# Designing a minibinder against a DUF1476 protein

A phenylalanine sits among charged and aliphatic side chains on a helical face of our target, a DUF1476 domain-containing protein from Rhodobacterales. Against this face we set an 82-residue minibinder. Every structure and binding effect here is inferred by computation, not observed.

Target sequence: MTTFDDRERAFETMFVRSEEMAFKAIARRDRALARWAGGLLGKEKDALDAYVLEVLRADINDPRHLAVFHKLREDLGDLTDDARIREMMVDCFAEARAELAAGV

Starting binder: GPPPPPPEEDLSPAERREVERLKRKIVAYLEEVAEEVGASAAQELENAKRVLELLSWEDLEEAFAEALEGLLELARRQRRQQ

Predicted starting complex, target first:
């Protein structure tokens, strides 16, 4: 029989691991978003890598991930619209979650 | 963005948990980038993790940006040597 402290410790460990997987899904989403948006902006290689960094940095201190939408909105201007950005955020997140669940 | 946290000695228990959560988030983001770079990123990733363990909240965003730049520099060097 586990003690109360052992059960509490096990629950907290599972919670932390689930949260870390969610963070990884969001990071993978952000990389995909940055590549999509960077492509529209004509960025390649080193410039695209720098843009990925910009998107990840914008997201790191934003627990609701609103900063990424606003950055993409501002950066892309007439190259896209609000609905397309929101669609890409949903689609990239779903793809990221599917990839992580499959172990790839 | 959110305001910087107070100095470490003034953090509430909830604030300390938020700082640790942010450190885990940063590590997860760095791990995802390092995975794309490949095996050559392993030392840079481990060095970044050691640095992050020692930092207070006010330093974490810049440390993240510096670690990311280091990983991306490795990727750029690999491409130039291909």
């Amino acid at each position: 029989m586990t003690t109360f402290d052992d059960r509490e410790r096990a629950f907290e460990t599972m919670f932390v691991r689930s949260e870390e997987m969610a963070f990884k899904a969001i990071a993978r989403r952000d990389r995909a978003l940055a590549r999509w948006a960077g492509g529209l902006l004509g960025k390649e290689k080193d410039a695209l890598d720098a843009y990925v960094l910009e998107v990840l940095r914008a997201d790191i201190n934003d627990p609701r991930h609103l900063a990424v939408f606003h950055k993409l909105r501002e950066d892309l201007g007439d190259l896209t619209d609000d609905a397309r950005i929101r669609e890409m955020m949903v689609d990239c997140f779903a793809e990221a979650r599917a990839e992580l669940a499959a172990g790839v | 963005g959110p305001p910087p946290p107070p100095p470490e000695e003034d953090l509430s228990p909830a604030e300390r948990r938020e700082v640790e959560r942010l450190k885990r988030k940063i590590v997860a983001y760095l791990e995802e980038v390092a995975e794309e770079v490949g095996a050559s990123a392993a030392q840079e990733l481990e060095n970044a993790k050691r640095v992050l363990e020692l930092l207070s909240w006010e330093d974490l965003e810049e440390a993240f940006a510096e670690a990311l730049e280091g990983l991306l520099e490795l990727a750029r060097r690999q491409r130039r040597q291909q």

Each variant is compared with its parent, the best design so far. Residues belong to the binder unless marked as the target's.

## Gly26, Glu29, Ala64, Glu79

Q: What happens with glycine in place of Ile26, glutamate in place of Tyr29 and Arg79, and alanine in place of Phe64?

A: The variant scores far below the parent, with no reliable pose. Ile26, Tyr29 and Phe64 all pack against target Ile60, so much nonpolar surface disappears. Glu79 could also repel target Asp46 and Asp49, which Arg79 pairs with.

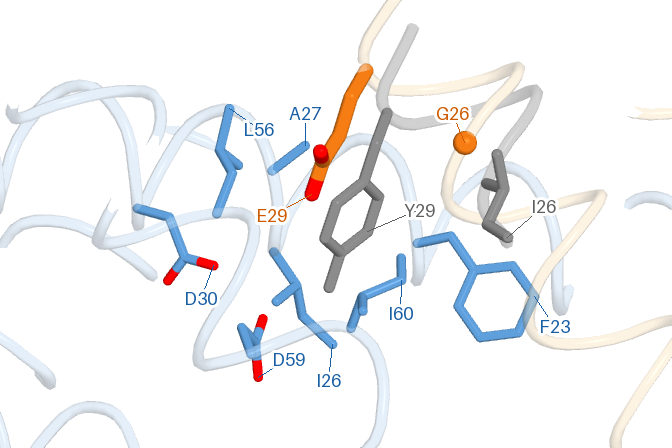
Glu29 and Gly26 on the parent's pose near target Leu56 and Ile60, with old side chains gray, new ones orange and the target blue. Here and below, any dashes link polar atoms that lie close in one sampled model; only those that persist from model to model count as bonds in the text.

## Arg2, Phe21, Arg25, Tyr61

Q: How about arginine in place of Pro2 and Lys25, phenylalanine in place of Arg21, and tyrosine in place of Glu61?

A: Predicted binding is much weaker. Salt bridges to target Glu19 and Arg57 vanish at positions 21 and 61, and Arg25 keeps only one of lysine's two hydrogen bonds to the target backbone. Arg2 reaches target Pro63, apparently without compensating.

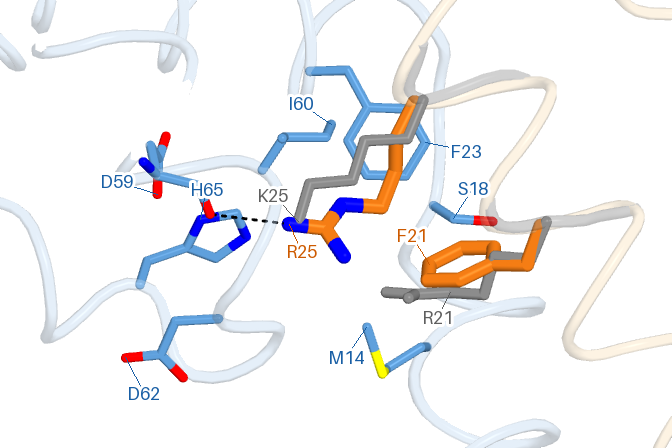
Arg25 and Phe21 near target Phe23, Asp59 and Ile60, with the parent laid onto the new pose.

## Tyr25, Met32, Asp69, Tyr79

Q: Suppose we put tyrosine in place of Lys25 and Arg79, methionine in place of Glu32, and aspartate in place of Glu69?

A: This scores far below the parent and finds no convincing pose. Lys25 lies against target Phe23 and hydrogen-bonds to the backbone of target Asp59 and Ile60, an arrangement tyrosine may not reproduce. Charged partners also disappear at 32 and 79, so the blame cannot be assigned.

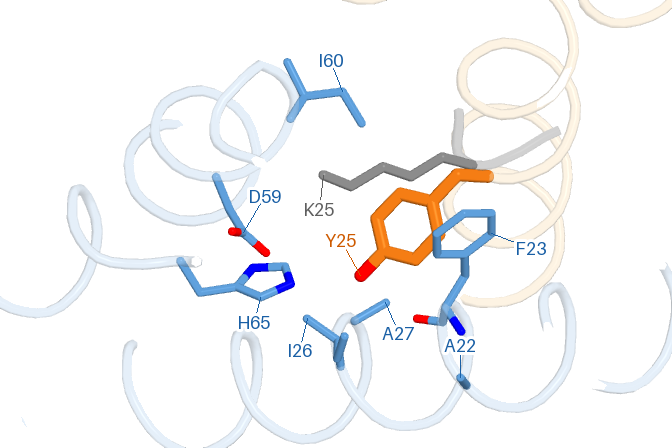
Tyr25 on the parent's pose near target Phe23, Asp59 and Ile60.

## Gln21, Lys24, Gln36, Arg61

Q: What about glutamine in place of Arg21 and Glu36, lysine in place of Arg24, and arginine in place of Glu61?

A: The variant is predicted to bind more weakly. Lys24 still pairs with target Glu19, but the glutamines trade salt bridges for hydrogen bonds, and Arg61 cannot pair with target Arg57. Lys25 also loses its backbone hydrogen bonds.

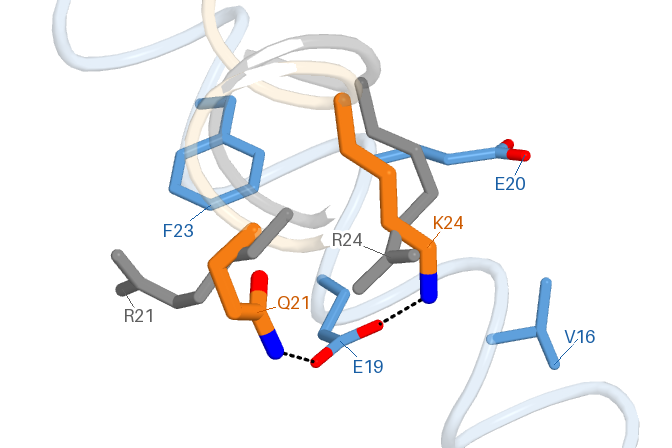
Lys24 and Gln21 near target Glu19 and Phe23.

## Val68, Met72

Q: What comes of valine in place of Leu68 and methionine in place of Leu72?

A: The pair is predicted to bind more tightly and is carried forward. On helix 3, Val68 keeps target Leu53 but releases Leu56, while Met72 shifts from target Leu53 to Val52. Ala65 now reaches target Leu53 too. A smaller side chain beside a flexible one may let the helix settle better, although Arg79 loses its bridge to target Asp46.

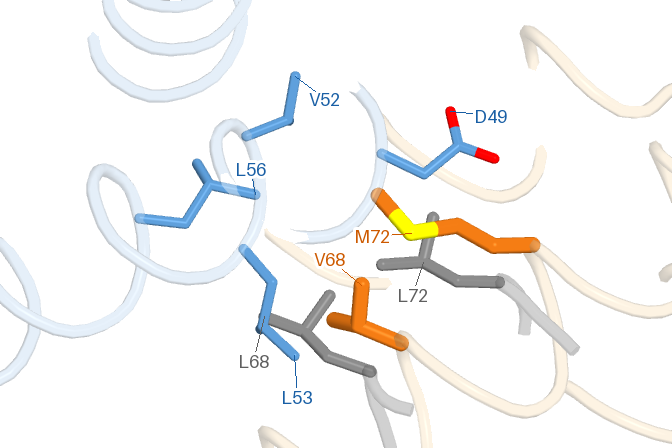
Met72 and Val68 near target Asp49, Val52, Leu53 and Leu56.

## Asp36, Val61

Q: And aspartate in place of Glu36, with valine in place of Glu61?

A: The variant scores level with the parent, which stays. Asp36 preserves the salt bridges to target Arg31 and Arg35. Val61 gives up its polar bonds but packs against target Arg57, Ile60 and Asn61, suggesting that charge is optional at 61.

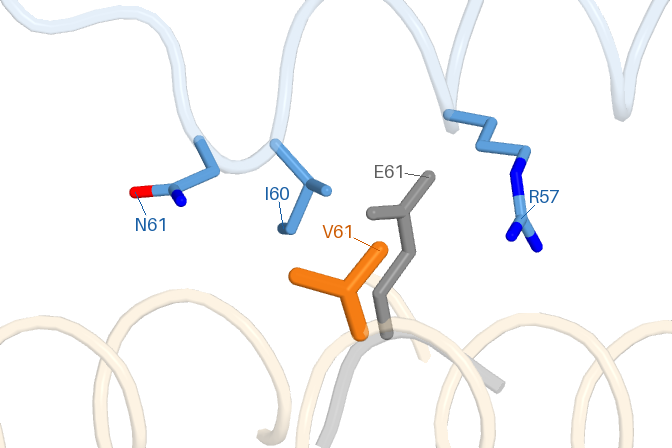
Val61 near target Arg57, Ile60 and Asn61.

## Gln24, Lys36

Q: How does the binder fare with glutamine in place of Arg24 and lysine in place of Glu36?

A: It scores far below the parent, without a trustworthy pose. Lys36 would bring positive charge toward target Arg31 and Arg35, a likely source of repulsion. Gln24 also forfeits a salt bridge with target Glu19.

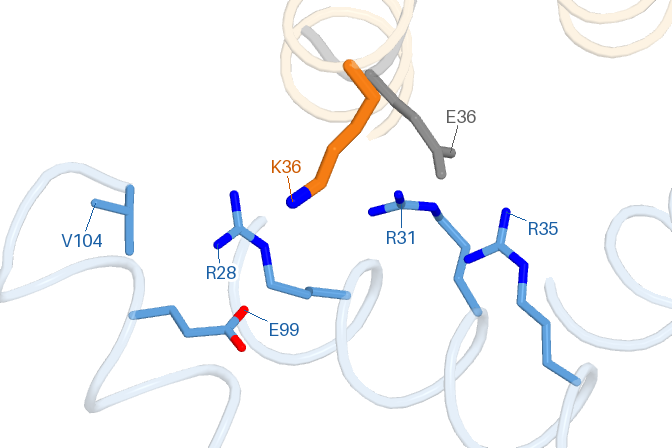
Lys36 on the parent's pose near target Arg28, Arg31 and Arg35.

## Leu25, His76

Q: What follows from leucine in place of Lys25 and histidine in place of Arg76?

A: Much weaker binding is predicted, and the pose is uncertain. Leucine has no amino group to offer the target backbone at Asp59 and Ile60. Histidine, short and mostly neutral, is a poor substitute for the arginine bridging target Asp46 and Asp49. Either loss could matter.

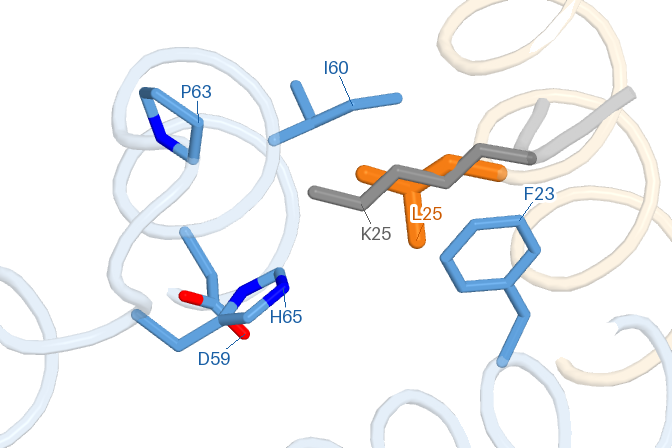
Leu25 near target Phe23, Asp59 and Ile60.

## Val22, His61

Q: Now consider valine in place of Leu22 and histidine in place of Glu61: what changes?

A: The variant scores far below the parent. Leu22 only grazes target Ile60, and valine loses that touch. His61 keeps a hydrogen bond to target Asn61, but neither it nor Glu62 pairs with target Arg57. These losses do not clearly explain so large a drop.

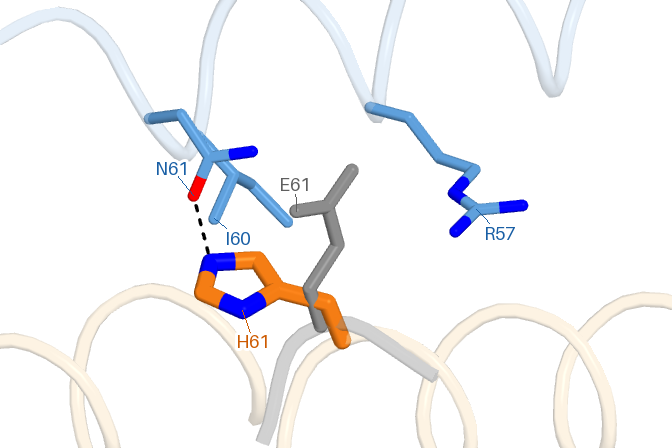
His61 near target Arg57, Ile60 and Asn61.

## Gln31, Gln61

Q: What does glutamine in place of both Glu31 and Glu61 do?

A: The binder is predicted to bind much more weakly. The amides hydrogen-bond to target Lys24 and Asn61, but salt bridges to target Lys24 and Arg57 are gone. Ala65 and Glu69 also leave target Leu53. Since valine is tolerated at 61, lost charge there is unlikely to be the whole story.

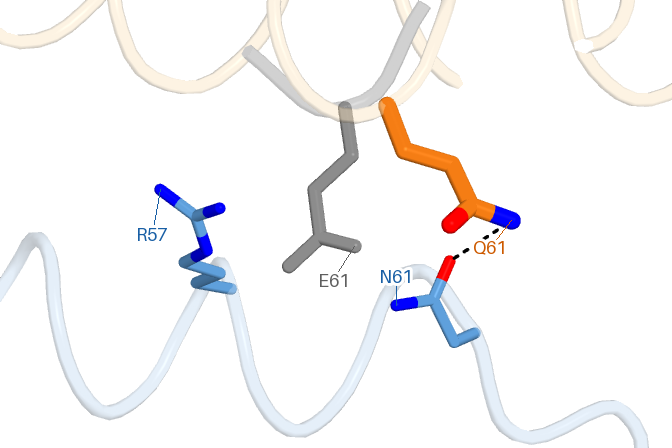
Gln61 near target Arg57 and Asn61.

## Leu68, Asp69

Q: What if we put leucine in place of Val68 and aspartate in place of Glu69?

A: The result scores far below the parent and lacks a dependable pose. Both original residues rest against target Leu53. The starting design accommodates Leu68, so suspicion falls on the shorter Asp69, or on leucine combined with Met72.

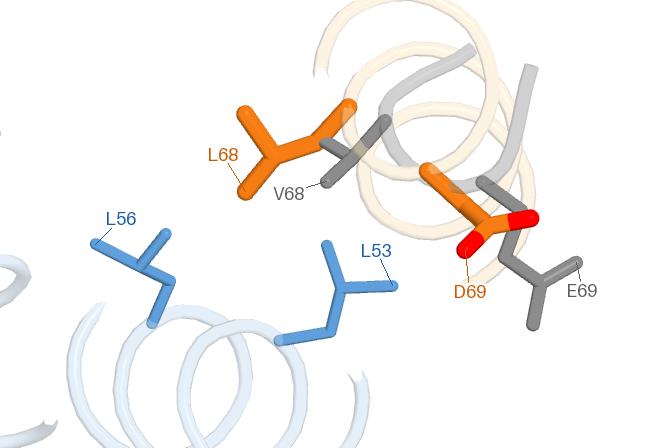
Leu68 and Asp69 near target Leu53 and Leu56.

## His10, Phe29, Val32, Arg51

Q: Where do we land with histidine in place of Asp10, phenylalanine in place of Tyr29, valine in place of Glu32, and arginine in place of Val51?

A: This variant scores above the parent and replaces it, with all four mutations. Phe29 gives up tyrosine's hydrogen bond to target Asp59 and its contact with target Phe23, but packs against target Ile26, Ala27, Leu56, Asp59 and Ile60. Lys25 now forms a salt bridge with target Asp59, while losing its hydrogen bond to target Ile60.

Val32 trades two salt bridges for packing against target Lys24, Ala27 and Arg28, and its backbone hydrogen-bonds to target Arg31. His10 and Arg51 make no lasting target contact. A better nonpolar fit on helix 1 is plausible, though no mutation is tested alone.

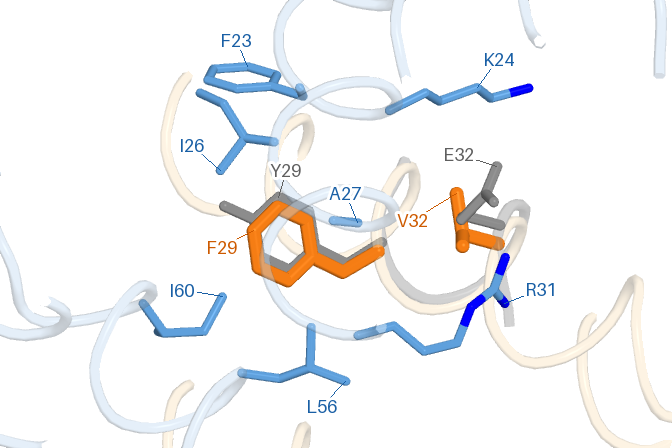
Phe29 and Val32 near target Lys24, Ile26, Ala27, Leu56 and Ile60.

## Asp36, Gln54, Val61, Val65

Q: How about aspartate in place of Glu36, glutamine in place of Leu54, and valine in place of Glu61 and Ala65?

A: Predicted binding is essentially unchanged, so the parent remains. Asp36 holds both its target arginines, Val65 keeps alanine's contacts with target Leu53 and Arg57, and Gln54 is off the interface. Both salt bridges to target Arg57 disappear, as does Arg76's to target Asp46, at no evident net cost.

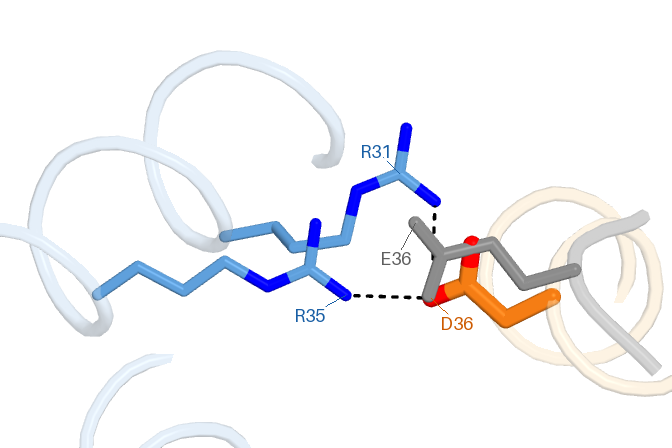
Asp36 near target Arg31 and Arg35.

## Val28, Arg46, Ile61, Glu72

Q: What happens with valine in place of Ala28, arginine in place of Glu46, isoleucine in place of Glu61, and glutamate in place of Met72?

A: The variant scores far below the parent. Val28 touches more of the target, adding Glu20 and Lys24, but Glu31 loses its bridge to that lysine. Glu72 abandons target Asp49 and Val52, perhaps through charge repulsion. Ile61 touches only target Asn61, and Arg46 makes no steady contact.

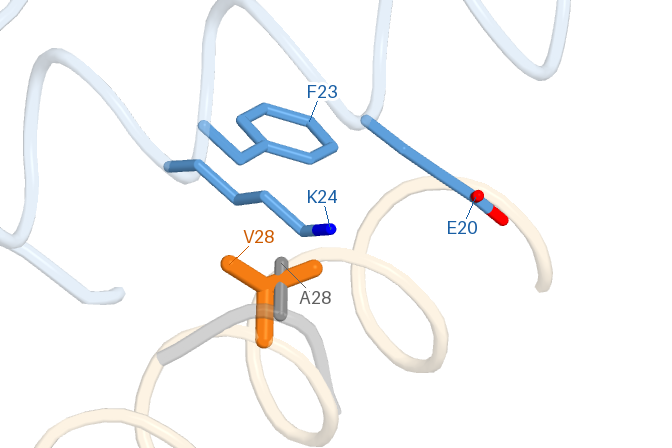
Val28 near target Glu20, Phe23 and Lys24.

## Asp26, Met29, Asp35, Val64

Q: Suppose we try aspartate in place of Ile26 and Glu35, methionine in place of Phe29, and valine in place of Phe64?

A: Binding is predicted to be far weaker. Met29 and Val64 both lose target Leu56, and Asp26 hardly reaches target Ile60, so the nonpolar center probably loosens. Asp35 switches from target Arg28 to Arg31.

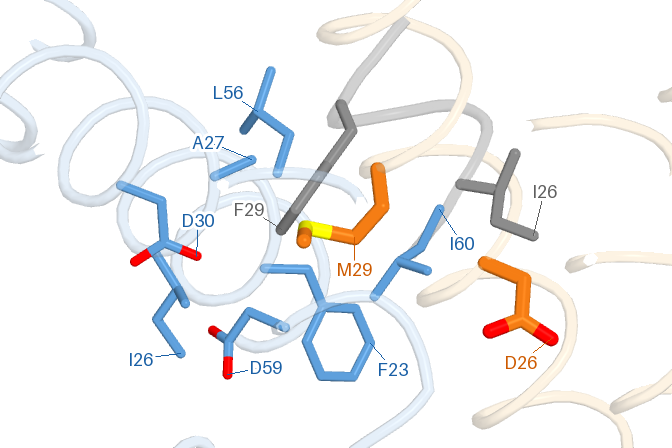
Met29 and Asp26 near target Ala27, Leu56 and Ile60.

## Asp36, Pro56

Q: And aspartate in place of Glu36, with proline in place of Ser56?

A: The two designs score about alike, and the parent is kept. Pro56 sits in a loop without steady target contact, while Asp36 again bridges target Arg31 and Arg35. Either acid seems to serve at 36.

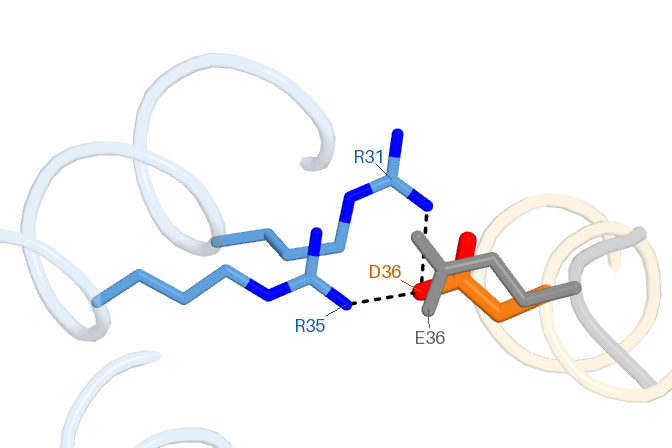
Asp36 beside target Arg31 and Arg35.

## His21, Asn24, Ala31, Gln61

Q: What comes of histidine in place of Arg21, asparagine in place of Arg24, alanine in place of Glu31, and glutamine in place of Glu61?

A: This variant is predicted to bind much more weakly. Both salt bridges to target Glu19 become hydrogen bonds, and those from 31 and 61 to target Lys24 and Arg57 vanish. Ala31 removes a like charge near target Glu20, apparently too small a relief.

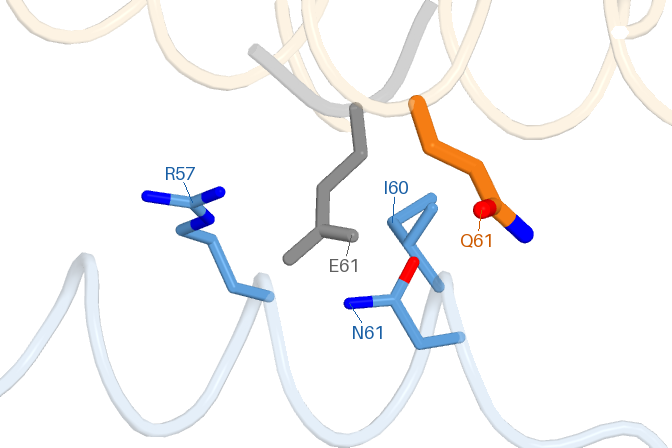
Gln61 near target Arg57, Ile60 and Asn61.

## What the target wants

The best design carries His10, Phe29, Val32, Arg51, Val68 and Met72. It scores above the start and has a confidently predicted interface.

Final binder: GPPPPPPEEHLSPAERREVERLKRKIVAFLEVVAEEVGASAAQELENAKRRLELLSWEDLEEAFAEAVEGLMELARRQRRQQ

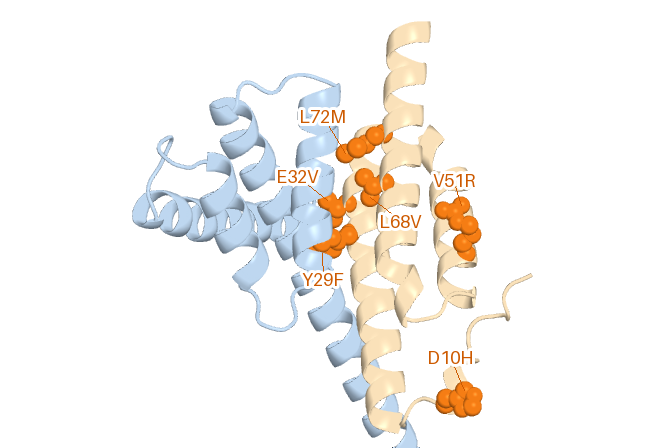
The final complex, target pale blue and binder pale orange, with side chains that differ from the start as orange spheres.

The predictions favor a nonpolar center: Ile26, Phe29 and Phe64 over the patch formed by target Leu56 and Ile60, compact Val32 against target Ala27, and Val68 and Met72 along target Leu53 and Val52. Around it they favor matched charges: Arg21 and Arg24 for target Glu19, Lys25 for target Asp59, Glu31 for target Lys24, an acid at 36 for target Arg31 and Arg35, and Arg76 for target Asp46 and Asp49. Position 61 accepts glutamate or valine.

They disfavor shrinking or charging the center, replacing Lys25, shortening Glu69, and neutralizing or reversing several edge charges together. Because mutations always come in groups, these preferences are firmer for combinations than for single residues.